Student: The target is bacterial glyceraldehyde-3-phosphate dehydrogenase: MVKVGINGFGRIGRNVLRAALGNQDIQIVAINDLTDSKTLAHLLKYDSLLGKLDADVTAGEGQLVVDGKPITVFSERDPANIPWRQSEVDIVIEATGFFTDRDKSGSTHP

The starting antibody Fv, with heavy (HC) and light (LC) chains each numbered sequentially, is: VH: EVKLEESGGGLVQPGGSMKLSCVASGFTISDAYMNWVRQSPEKGLDWVAEISPKTLGGVTHYAESVKGRFTISRDDSKNSVYLQMNNLRPEDTGIYYCTPYIGGITYWGQGTLVTVSA VL: DVVMTQTPLSLPVSLGDQASISCRSSQSLLNPGGENYLHWFLQKPGQSPKLLIYKASNRASGVPERFSGSGSGTDFTLKISRVEAEDLGVYFCSQYYKYPLTFGGGTKLEIK

The predicted pose of the binder on its target:
């Protein structure tokens, strides 16, 4: 079981979680977004393009609960400060729109 | 058998610099959070720094008492972790342990003694 | 910072006694998944620390069944059902939930 964190819970991040729900090899255990958990739960449940999610979604203090499985919600502006260890995340999916093209050596340097 | 071998400690004067090394064997550090923890009579066990796995961005965290002076780094190809210590102070004196963290499991080496004294 | 408070500081016992060590944190160590990021270590004389219990209640590999951990949130206990000579040393709790990572001050288990 690979424990996955998602940085950015906009439409891309929510689609990653939706796609992961049927996969027995991965578990989404944490997300990072500056939006509050109640709003994130609502946005996850209802998507204007993909429709209502077929899963129980509730919000808690610093978490979402999807089909009884808790997902920690971090709210860090700086990706370096996201405490992924607290959820024992194995790999992070970057879903904030800061993806770098492989051909663009030097990444997003200002 | 899991082993961690810390090295590079010794006697240094205040304001000096020192680089510690830690070599792991019996497991691969690539999936581990790697930590330095020190032990002294004044503070007991005292966390110093952590570096995350590369799949999590290789992000570093430091105790406030060492921020700006210490740098943790990793070289997964050599199964090794380092601690560069600059502007050393007497309160940095202690035995420094390299401690990997994987899924709640930790391991500890024998430590390397750092003495900062005038 | 999360302050970790261990009691007692010294615990004299006779061999075969039950021993109980308390660790309290200034903040909850319980994550949304129901796991407590509280760990116990033993440092025997002349040795480095060694993991005993991880995530409050799970024994590390090779740790005898006479060791058990319990508690949740802010209040944790390590119990040794029958103390043996090899159990003597200093016991530490630690939290790996929030930065900075912090440790208790230690409890020395010693023979009366």
């Amino acid at each position: 079981m690979v424990k996955v964190g998602i940085n950015g819970f906009g439409r891309i991040g929510r689609n990653v979680l939706r796609a992961a729900l049927g996969n027995q090899d991965i578990q989404i255990v944490a997300i990072n977004d500056l939006t509050d958990s109640k709003t994130l739960a609502h946005l996850l449940k209802y998507d204007s393009l993909l429709g209502k999610l077929d899963a129980d979604v509730t919000a808690g203090e610093g978490q979402l609960v999807v089909d009884g499985k808790p997902i920690t919600v971090f709210s860090e502006r700086d990706p370096a400060n996201i405490p992924w260890r607290q959820s024992e995340v194995d790999i992070v999916i970057e879903a904030t729109g800061f993806f770098t093209d492989r051909d663009k050596s030097g990444s997003t340097h200002p | 058998e899991v082993k961690l071998e810390e090295s590079g400690g010794g006697l240094v004067q205040p304001g000096g610099s020192m680089k510690l090394s830690c070599v792991a064997s019996g497991f691969t550090i690539s999936d581990a959070y790697m930590n330095w923890v020190r032990q002294s009579p004044e503070k007991g066990l005292d966390w110093v720094a952590e570096i995350s796995p590369k799949t999590l961005g290789g992000v570093t965290h430091y105790a406030e008492s060492v921020k700006g002076r210490f740098t943790i780094s990793r070289d997964d190809s050599k199964n090794s972790v380092y601690l560069q210590m600059n502007n050393l102070r007497p309160e940095d004196t202690g035995i420094y342990y390299c401690t990997p963290y994987i899924g709640g499991i930790t391991y500890w080496g024998q430590g390397t003694l750092v003495t900062v004294s005038a | 910072d999360v302050v970790m408070t261990q009691t007692p500081l010294s615990l004299p016992v006779s061999l075969g006694d039950q021993a109980s060590i308390s660790c309290r944190s200034s903040q909850s160590l319980l994550n949304p998944g129901g796991e407590n990021y509280l760990h116990w270590f033993l440092q025997k004389p002349g040795q480095s620390p060694k993991l005993l219990i991880y995530k409050a209640s799970n024994r590390a590999s090779g740790v005898p069944e006479r060791f058990s951990g319990s508690g949740s949130g802010t209040d944790f206990t390590l119990k040794i059902s029958r103390v043996e000579a090899e159990d003597l040393g200093v016991y530490f709790c630690s939290q790996y939930y929030k930065y900075p990572l912090t440790f208790g001050g230690g409890t020395k288990l010693e023979i009366k």

Tutor: All structures and binding outcomes here come from a prediction model, not from measurement.

Student: What does the first candidate do, with threonine in place of HC Asp31 and lysine in place of HC Pro53?

Tutor: It is predicted to bind better and becomes the best design so far. Neither residue at 31 has a lasting target contact. In CDR-H2, Pro53 has none either, but lysine forms a salt bridge with target Asp90. That may explain the gain, though neither replacement is tried alone.

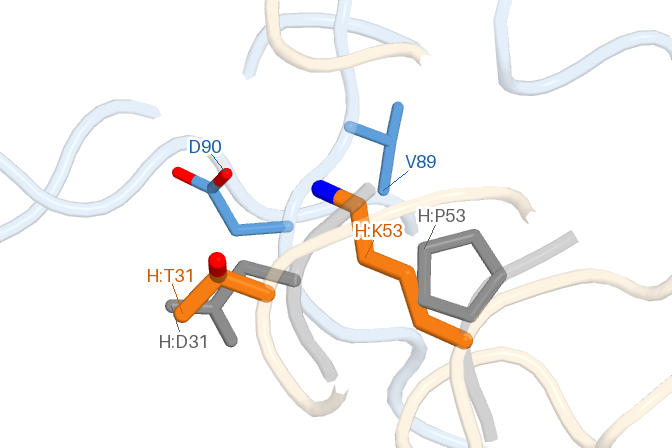
Lysine in place of HC Pro53 and threonine in place of HC Asp31, with target Val89 and Asp90; old side chains are gray, new ones orange and target residues blue. Here and below, any dashes link polar atoms that lie close in one sampled model; the discussion ignores those that don't recur across predictions.

Student: And aspartate in place of HC Tyr33?

Tutor: It is predicted to be tolerated, with about the same result, and is not kept. This CDR-H1 tyrosine lies against target Arg85 and hydrogen-bonds to its backbone. Aspartate forms a salt bridge with that arginine instead, apparently an even trade.

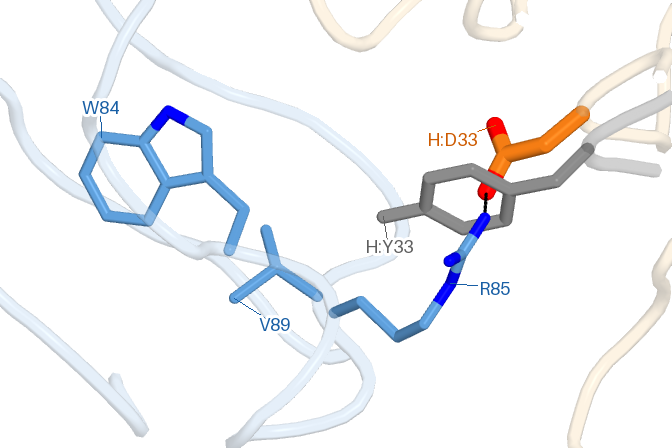
Aspartate in place of HC Tyr33, with target Trp84, Arg85 and Val89.

Student: What about that same aspartate in place of HC Tyr33, plus leucine in place of LC Tyr99?

Tutor: The pair is predicted to be advantageous, and both carry forward. Asp33 again pairs with target Arg85, while Leu99 in CDR-L3 only grazes the arginine that tyrosine hydrogen-bonds to. HC Tyr101 gains contact with target Glu88, and HC Lys53 loses its salt bridge. Since aspartate alone makes little difference, leucine seems to help, at least in its company.

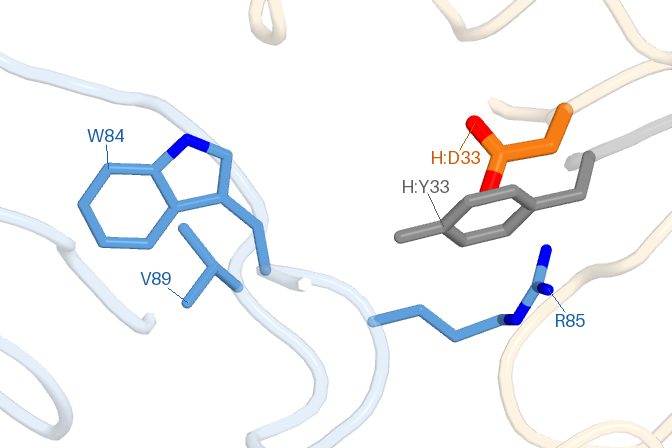
Aspartate in place of HC Tyr33, with target Trp84, Arg85 and Val89.

Student: How does valine in place of HC Ile29 fare?

Tutor: It is less likely to bind, by the model, so isoleucine stays. Neither CDR-H1 residue steadily touches the target, but HC Tyr101 stops resting against target Glu88. The contacts don't reveal why.

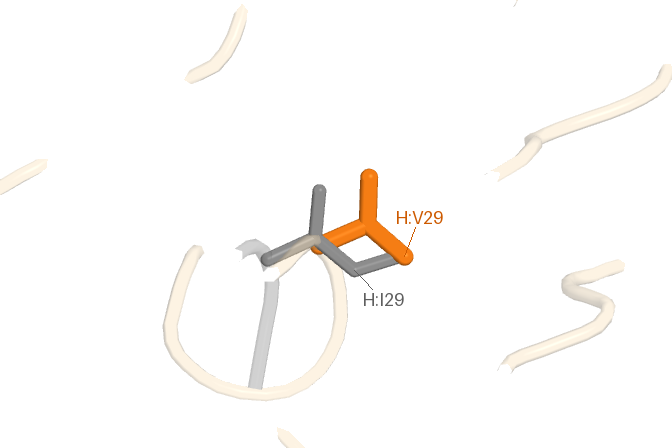
Valine in place of HC Ile29, with no target residue close enough to show.

Student: Next, arginine in place of HC Lys53 and threonine in place of LC Tyr97?

Tutor: This candidate is predicted to bind far worse and is dropped. Arginine turns a simple contact with target Asp90 into a salt bridge. Threonine still touches target Gln86 but lacks the hydrogen bond made by Tyr97's backbone, and HC Tyr101 loses its hydrogen bond to target Glu88. A new salt bridge is no guarantee of predicted improvement.

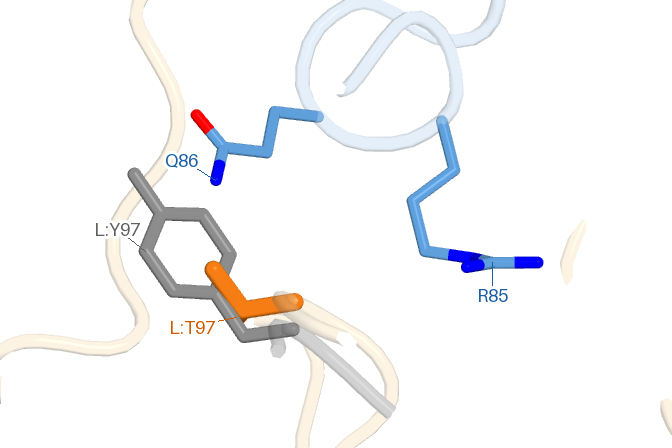
Threonine in place of LC Tyr97, with target Arg85 and Gln86.

Student: What happens with tyrosine in place of LC Glu35?

Tutor: It is predicted to be damaging, so glutamate remains. Tyrosine removes a like charge near target Glu88 and settles against that residue from CDR-L1. But HC Tyr101 loses its hold on Glu88, which may cost more than relieving the repulsion gains.

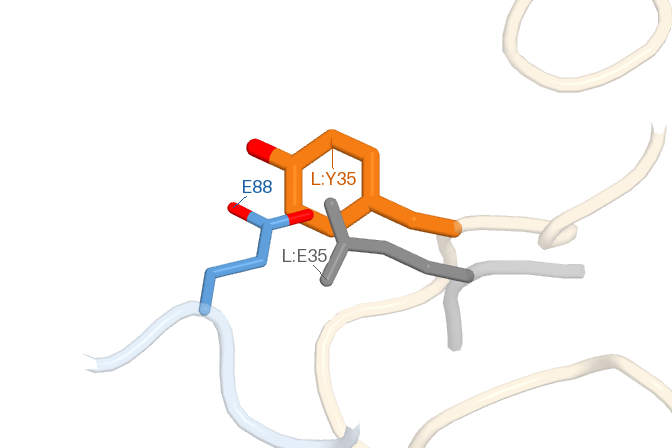
Tyrosine in place of LC Glu35, with target Glu88.

Student: And aspartate in place of HC Leu56, with leucine in place of LC Lys55?

Tutor: The candidate is far less likely to bind, by the model, and is discarded. It cannot be placed reliably on the target. Leu56 in CDR-H2 normally meets hydrophobic target residues Trp84, Val89 and Ile91, poor company for a charge. Lys55 in CDR-L2 supplies a salt bridge to target Glu88 that leucine cannot. Either change could be responsible.

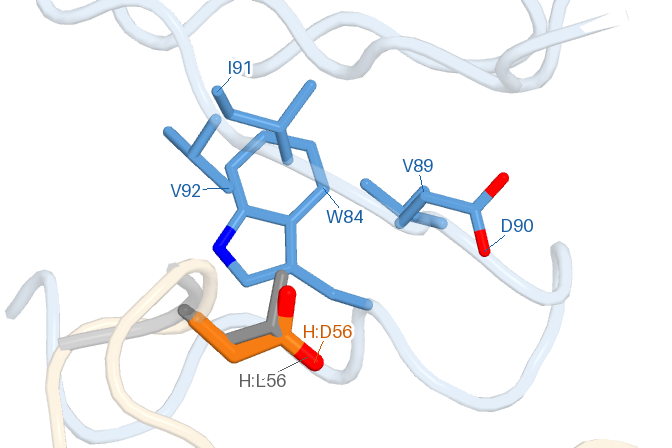
Aspartate in place of HC Leu56, overlaid on the earlier design's pose, with target Trp84, Val89 and Ile91.

Student: What of histidine in place of LC Tyr37 and methionine in place of LC Leu101?

Tutor: Together they are predicted to bind worse, and neither is kept. Tyr37 in CDR-L1 hydrogen-bonds to the backbone of target Arg85 and Gln86 and lies against both, as well as Glu88. The shorter histidine retains only the Glu88 contact. Methionine in CDR-L3 also loses leucine's faint touch on Arg85, so the blame cannot be divided.

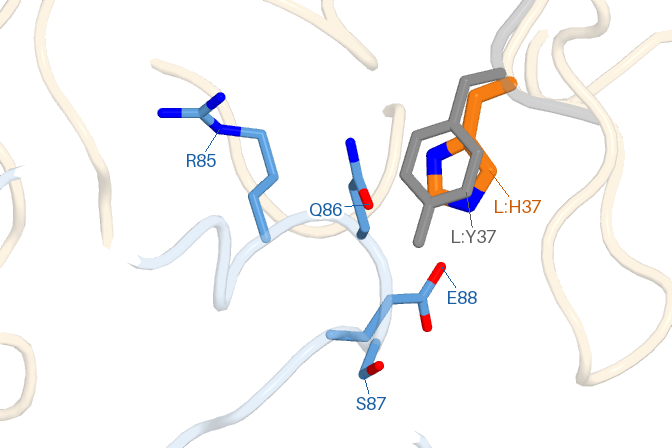
Histidine in place of LC Tyr37, with target Arg85, Gln86 and Glu88.

Student: How about glutamate in place of HC Tyr101?

Tutor: That replacement is predicted to be damaging, and tyrosine stays. From CDR-H3, the tyrosine lies against target Arg85 and Glu88 and hydrogen-bonds to the latter. Glutamate holds neither, despite the positive arginine nearby, and LC Tyr96 loses its backbone hydrogen bond to Arg85.

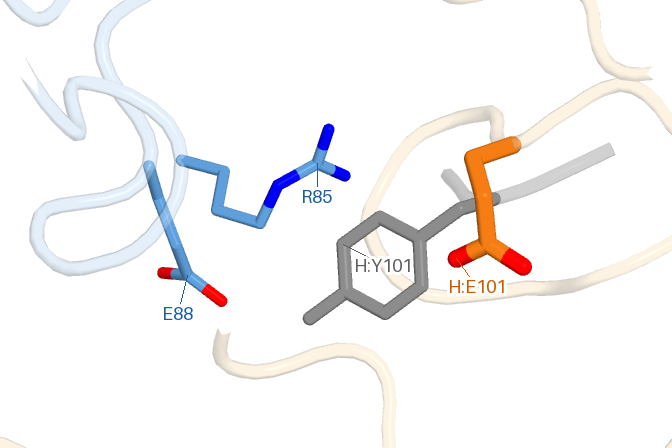
Glutamate in place of HC Tyr101, with target Arg85 and Glu88.

Student: And valine in place of HC Leu56?

Tutor: It is more likely to bind, by the model, giving a new best design so far. Valine gives up leucine's contacts with target Trp84 and Ile91, keeps Val89 and adds Val92. HC Lys53 also gains a hydrogen bond to target Val89's backbone. Perhaps a smaller hydrophobic side chain lets CDR-H2 sit more snugly.

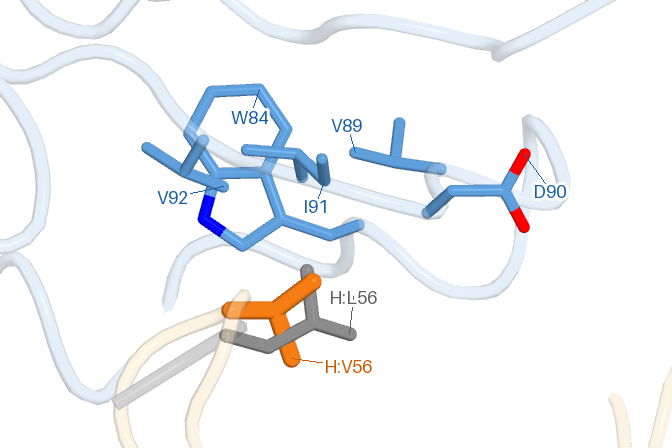
Valine in place of HC Leu56, with target Trp84, Val89, Ile91 and Val92.

Student: What does serine in place of LC Leu101 do?

Tutor: It is predicted to bind worse, so leucine is retained. Serine loses only a marginal contact with target Arg85, yet HC Tyr101 lets go of both Arg85 and Glu88. The leucine may help position its neighbours.

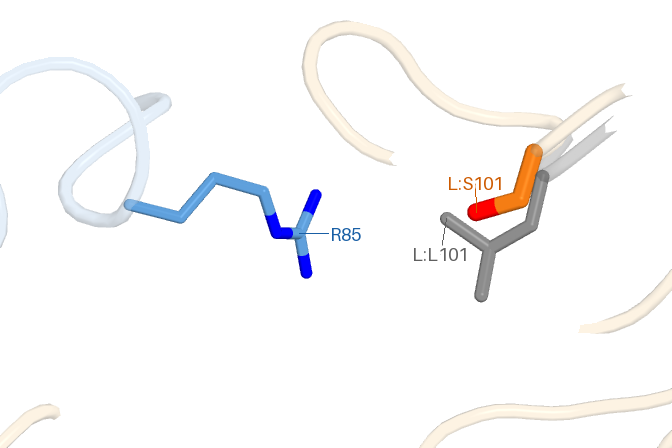
Serine in place of LC Leu101, with target Arg85.

Student: And phenylalanine in place of HC Val56?

Tutor: It is predicted to be severely damaging and is set aside. The model finds no dependable arrangement for the complex. The ring is probably too bulky for the spot where valine meets target Val89 and Val92.

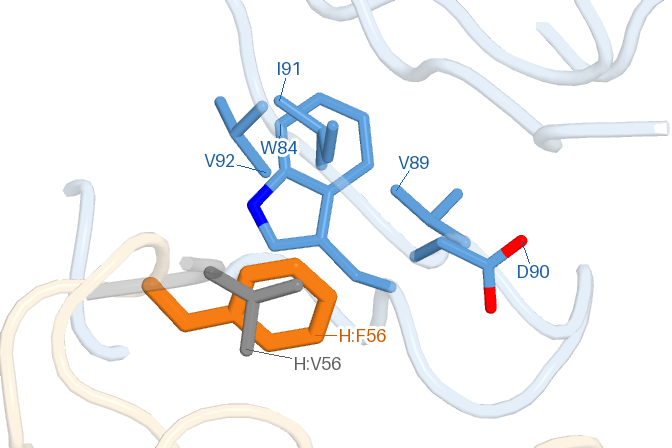
Phenylalanine in place of HC Val56, with target Val89, Ile91 and Val92.

Student: What about tryptophan in place of HC Tyr101 and proline in place of HC Gly104?

Tutor: This candidate is less likely to bind, by the model, and is not adopted. Proline makes fuller contact with target Glu88 than glycine does, but tryptophan keeps none of tyrosine's contacts. HC Asp33's salt bridge to target Arg85 also disappears. Either CDR-H3 change might disturb the fit.

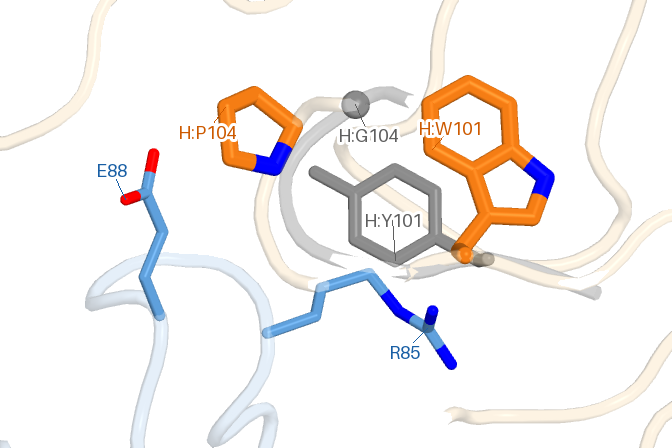
Tryptophan in place of HC Tyr101 and proline in place of HC Gly104, with target Arg85 and Glu88.

Student: Then proline in place of HC Asp33 and glycine in place of HC Glu50?

Tutor: The pair is predicted to bind far worse and is rejected. No trustworthy complex emerges. Both acids form salt bridges with target Arg85, so removing them presumably leaves its charge without a partner. Proline and glycine could also alter the backbone.

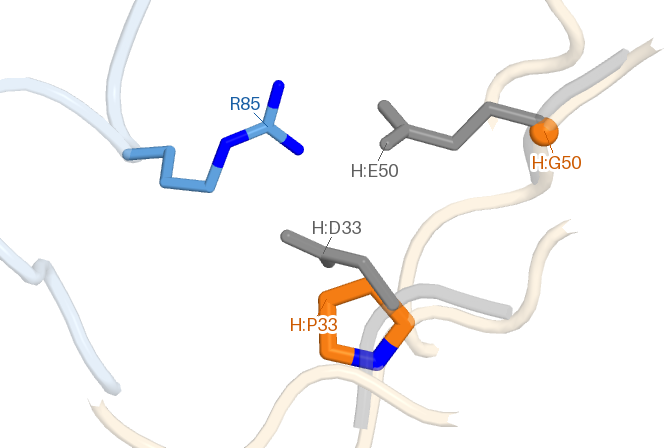
Proline in place of HC Asp33 and glycine in place of HC Glu50, overlaid on the earlier design's pose, with target Arg85.

Student: How does lysine in place of HC Tyr101 fare?

Tutor: It is predicted to be strongly damaging, so tyrosine remains. Lysine could in principle pair with target Glu88, but it makes no lasting contact, and HC Asp33, LC Tyr37 and LC Tyr96 lose interactions with target Arg85. With glutamate, tryptophan and lysine all falling away, this spot seems to suit tyrosine's particular ring and hydroxyl.

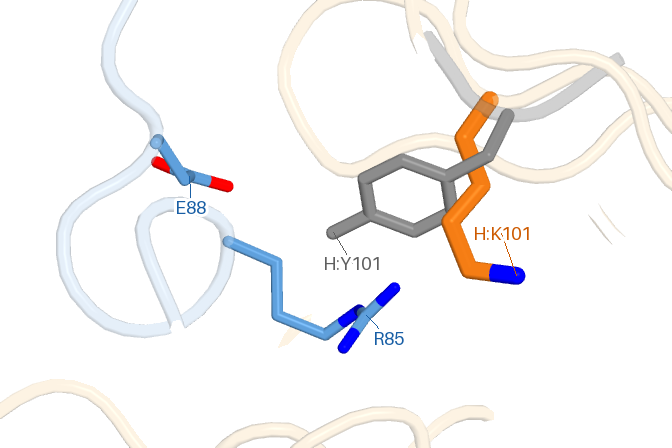
Lysine in place of HC Tyr101, with target Arg85 and Glu88.

Student: And proline in place of HC Gly103, with serine in place of LC Tyr97?

Tutor: That candidate is much less likely to bind, by the model, and is dropped. Serine keeps the backbone hydrogen bond to target Gln86 but loses tyrosine's close fit against it. Proline presses on target Glu88, which glycine only skims, while HC Tyr101 loses its hydrogen bond there. Both may contribute.

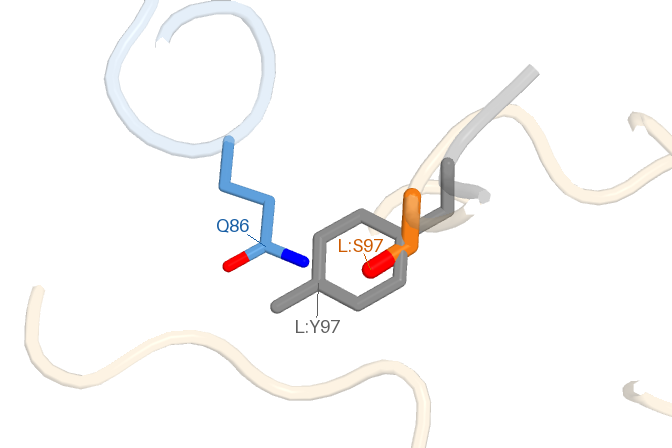
Serine in place of LC Tyr97, with target Gln86.

Student: What about tyrosine in place of HC Val56 and histidine in place of LC Glu35?

Tutor: They are predicted to bind far worse, and neither is kept. Histidine contacts target Glu88 more fully than glutamate does. Tyrosine reaches target Trp84 and Arg85 and hydrogen-bonds to Val89's backbone, but loses Val92. HC Thr55 also parts from target Ile91 and Val92. That fits crowding at position 56, though histidine may share the blame.

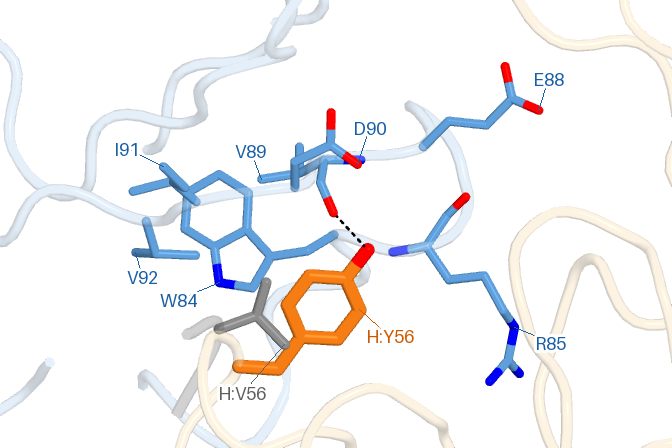
Tyrosine in place of HC Val56, with target Trp84, Arg85, Val89 and Val92.

Student: And tyrosine in place of HC Glu50, with tryptophan in place of LC Leu99?

Tutor: The combination is predicted to be very damaging and is discarded. Tryptophan leans on target Arg85 more than leucine does, but tyrosine hardly reaches it, and the salt bridges from HC Glu50 and Asp33 both vanish. Aromatic bulk seems a poor substitute for that charge pairing.

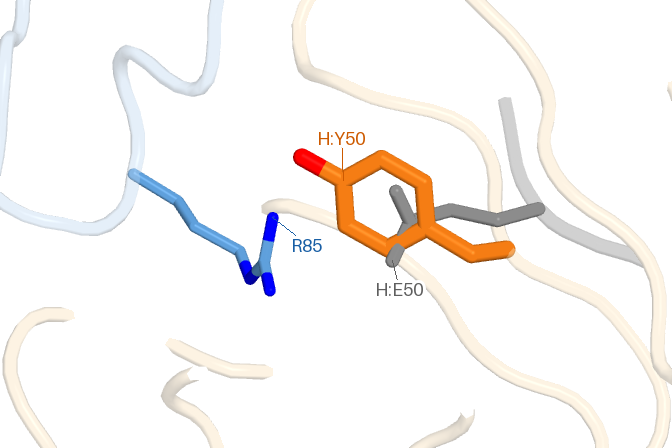
Tyrosine in place of HC Glu50, with target Arg85.

Student: Which design is best overall?

Tutor: The one carrying HC Thr31, Asp33, Lys53 and Val56 with LC Leu99. It is predicted to bind far better than the start, with a confidently modelled interface: VH: EVKLEESGGGLVQPGGSMKLSCVASGFTISTADMNWVRQSPEKGLDWVAEISKKTVGGVTHYAESVKGRFTISRDDSKNSVYLQMNNLRPEDTGIYYCTPYIGGITYWGQGTLVTVSA VL: DVVMTQTPLSLPVSLGDQASISCRSSQSLLNPGGENYLHWFLQKPGQSPKLLIYKASNRASGVPERFSGSGSGTDFTLKISRVEAEDLGVYFCSQYYKLPLTFGGGTKLEIK

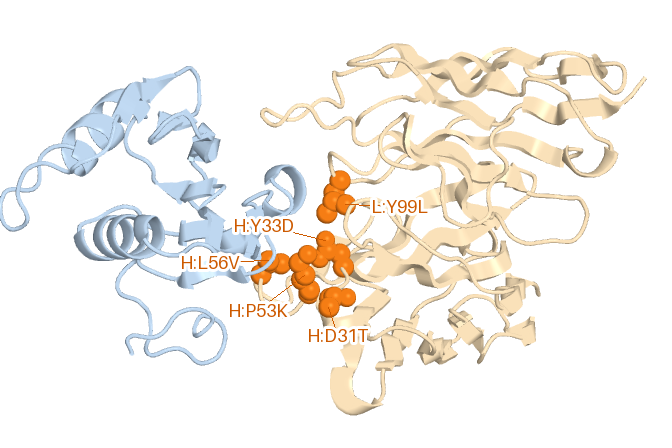
The final complex, with the target pale blue, the binder pale orange and side chains that differ from the start as orange spheres.

Student: So what does this target want from a binder?

Tutor: The predictions favor acids at HC 33 and 50 around target Arg85, with leucine at LC 99, although tyrosine at HC 33 does about as well when LC 99 is tyrosine too. Target Glu88 is held by LC Lys55 and by HC Tyr101, which also meets Arg85. The tyrosines at LC 37, 96 and 97 engage target Arg85 and Gln86, largely through hydrogen bonds involving backbone atoms. Along target Val89 to Val92, the predictions favor HC Lys53, Thr55 and a small hydrophobic residue at 56.

They disfavor aromatic bulk at HC 56, stripping the acids from around target Arg85, and trimming HC Ile29 or LC Leu101. Be wary of any new contact that dislodges HC Tyr101.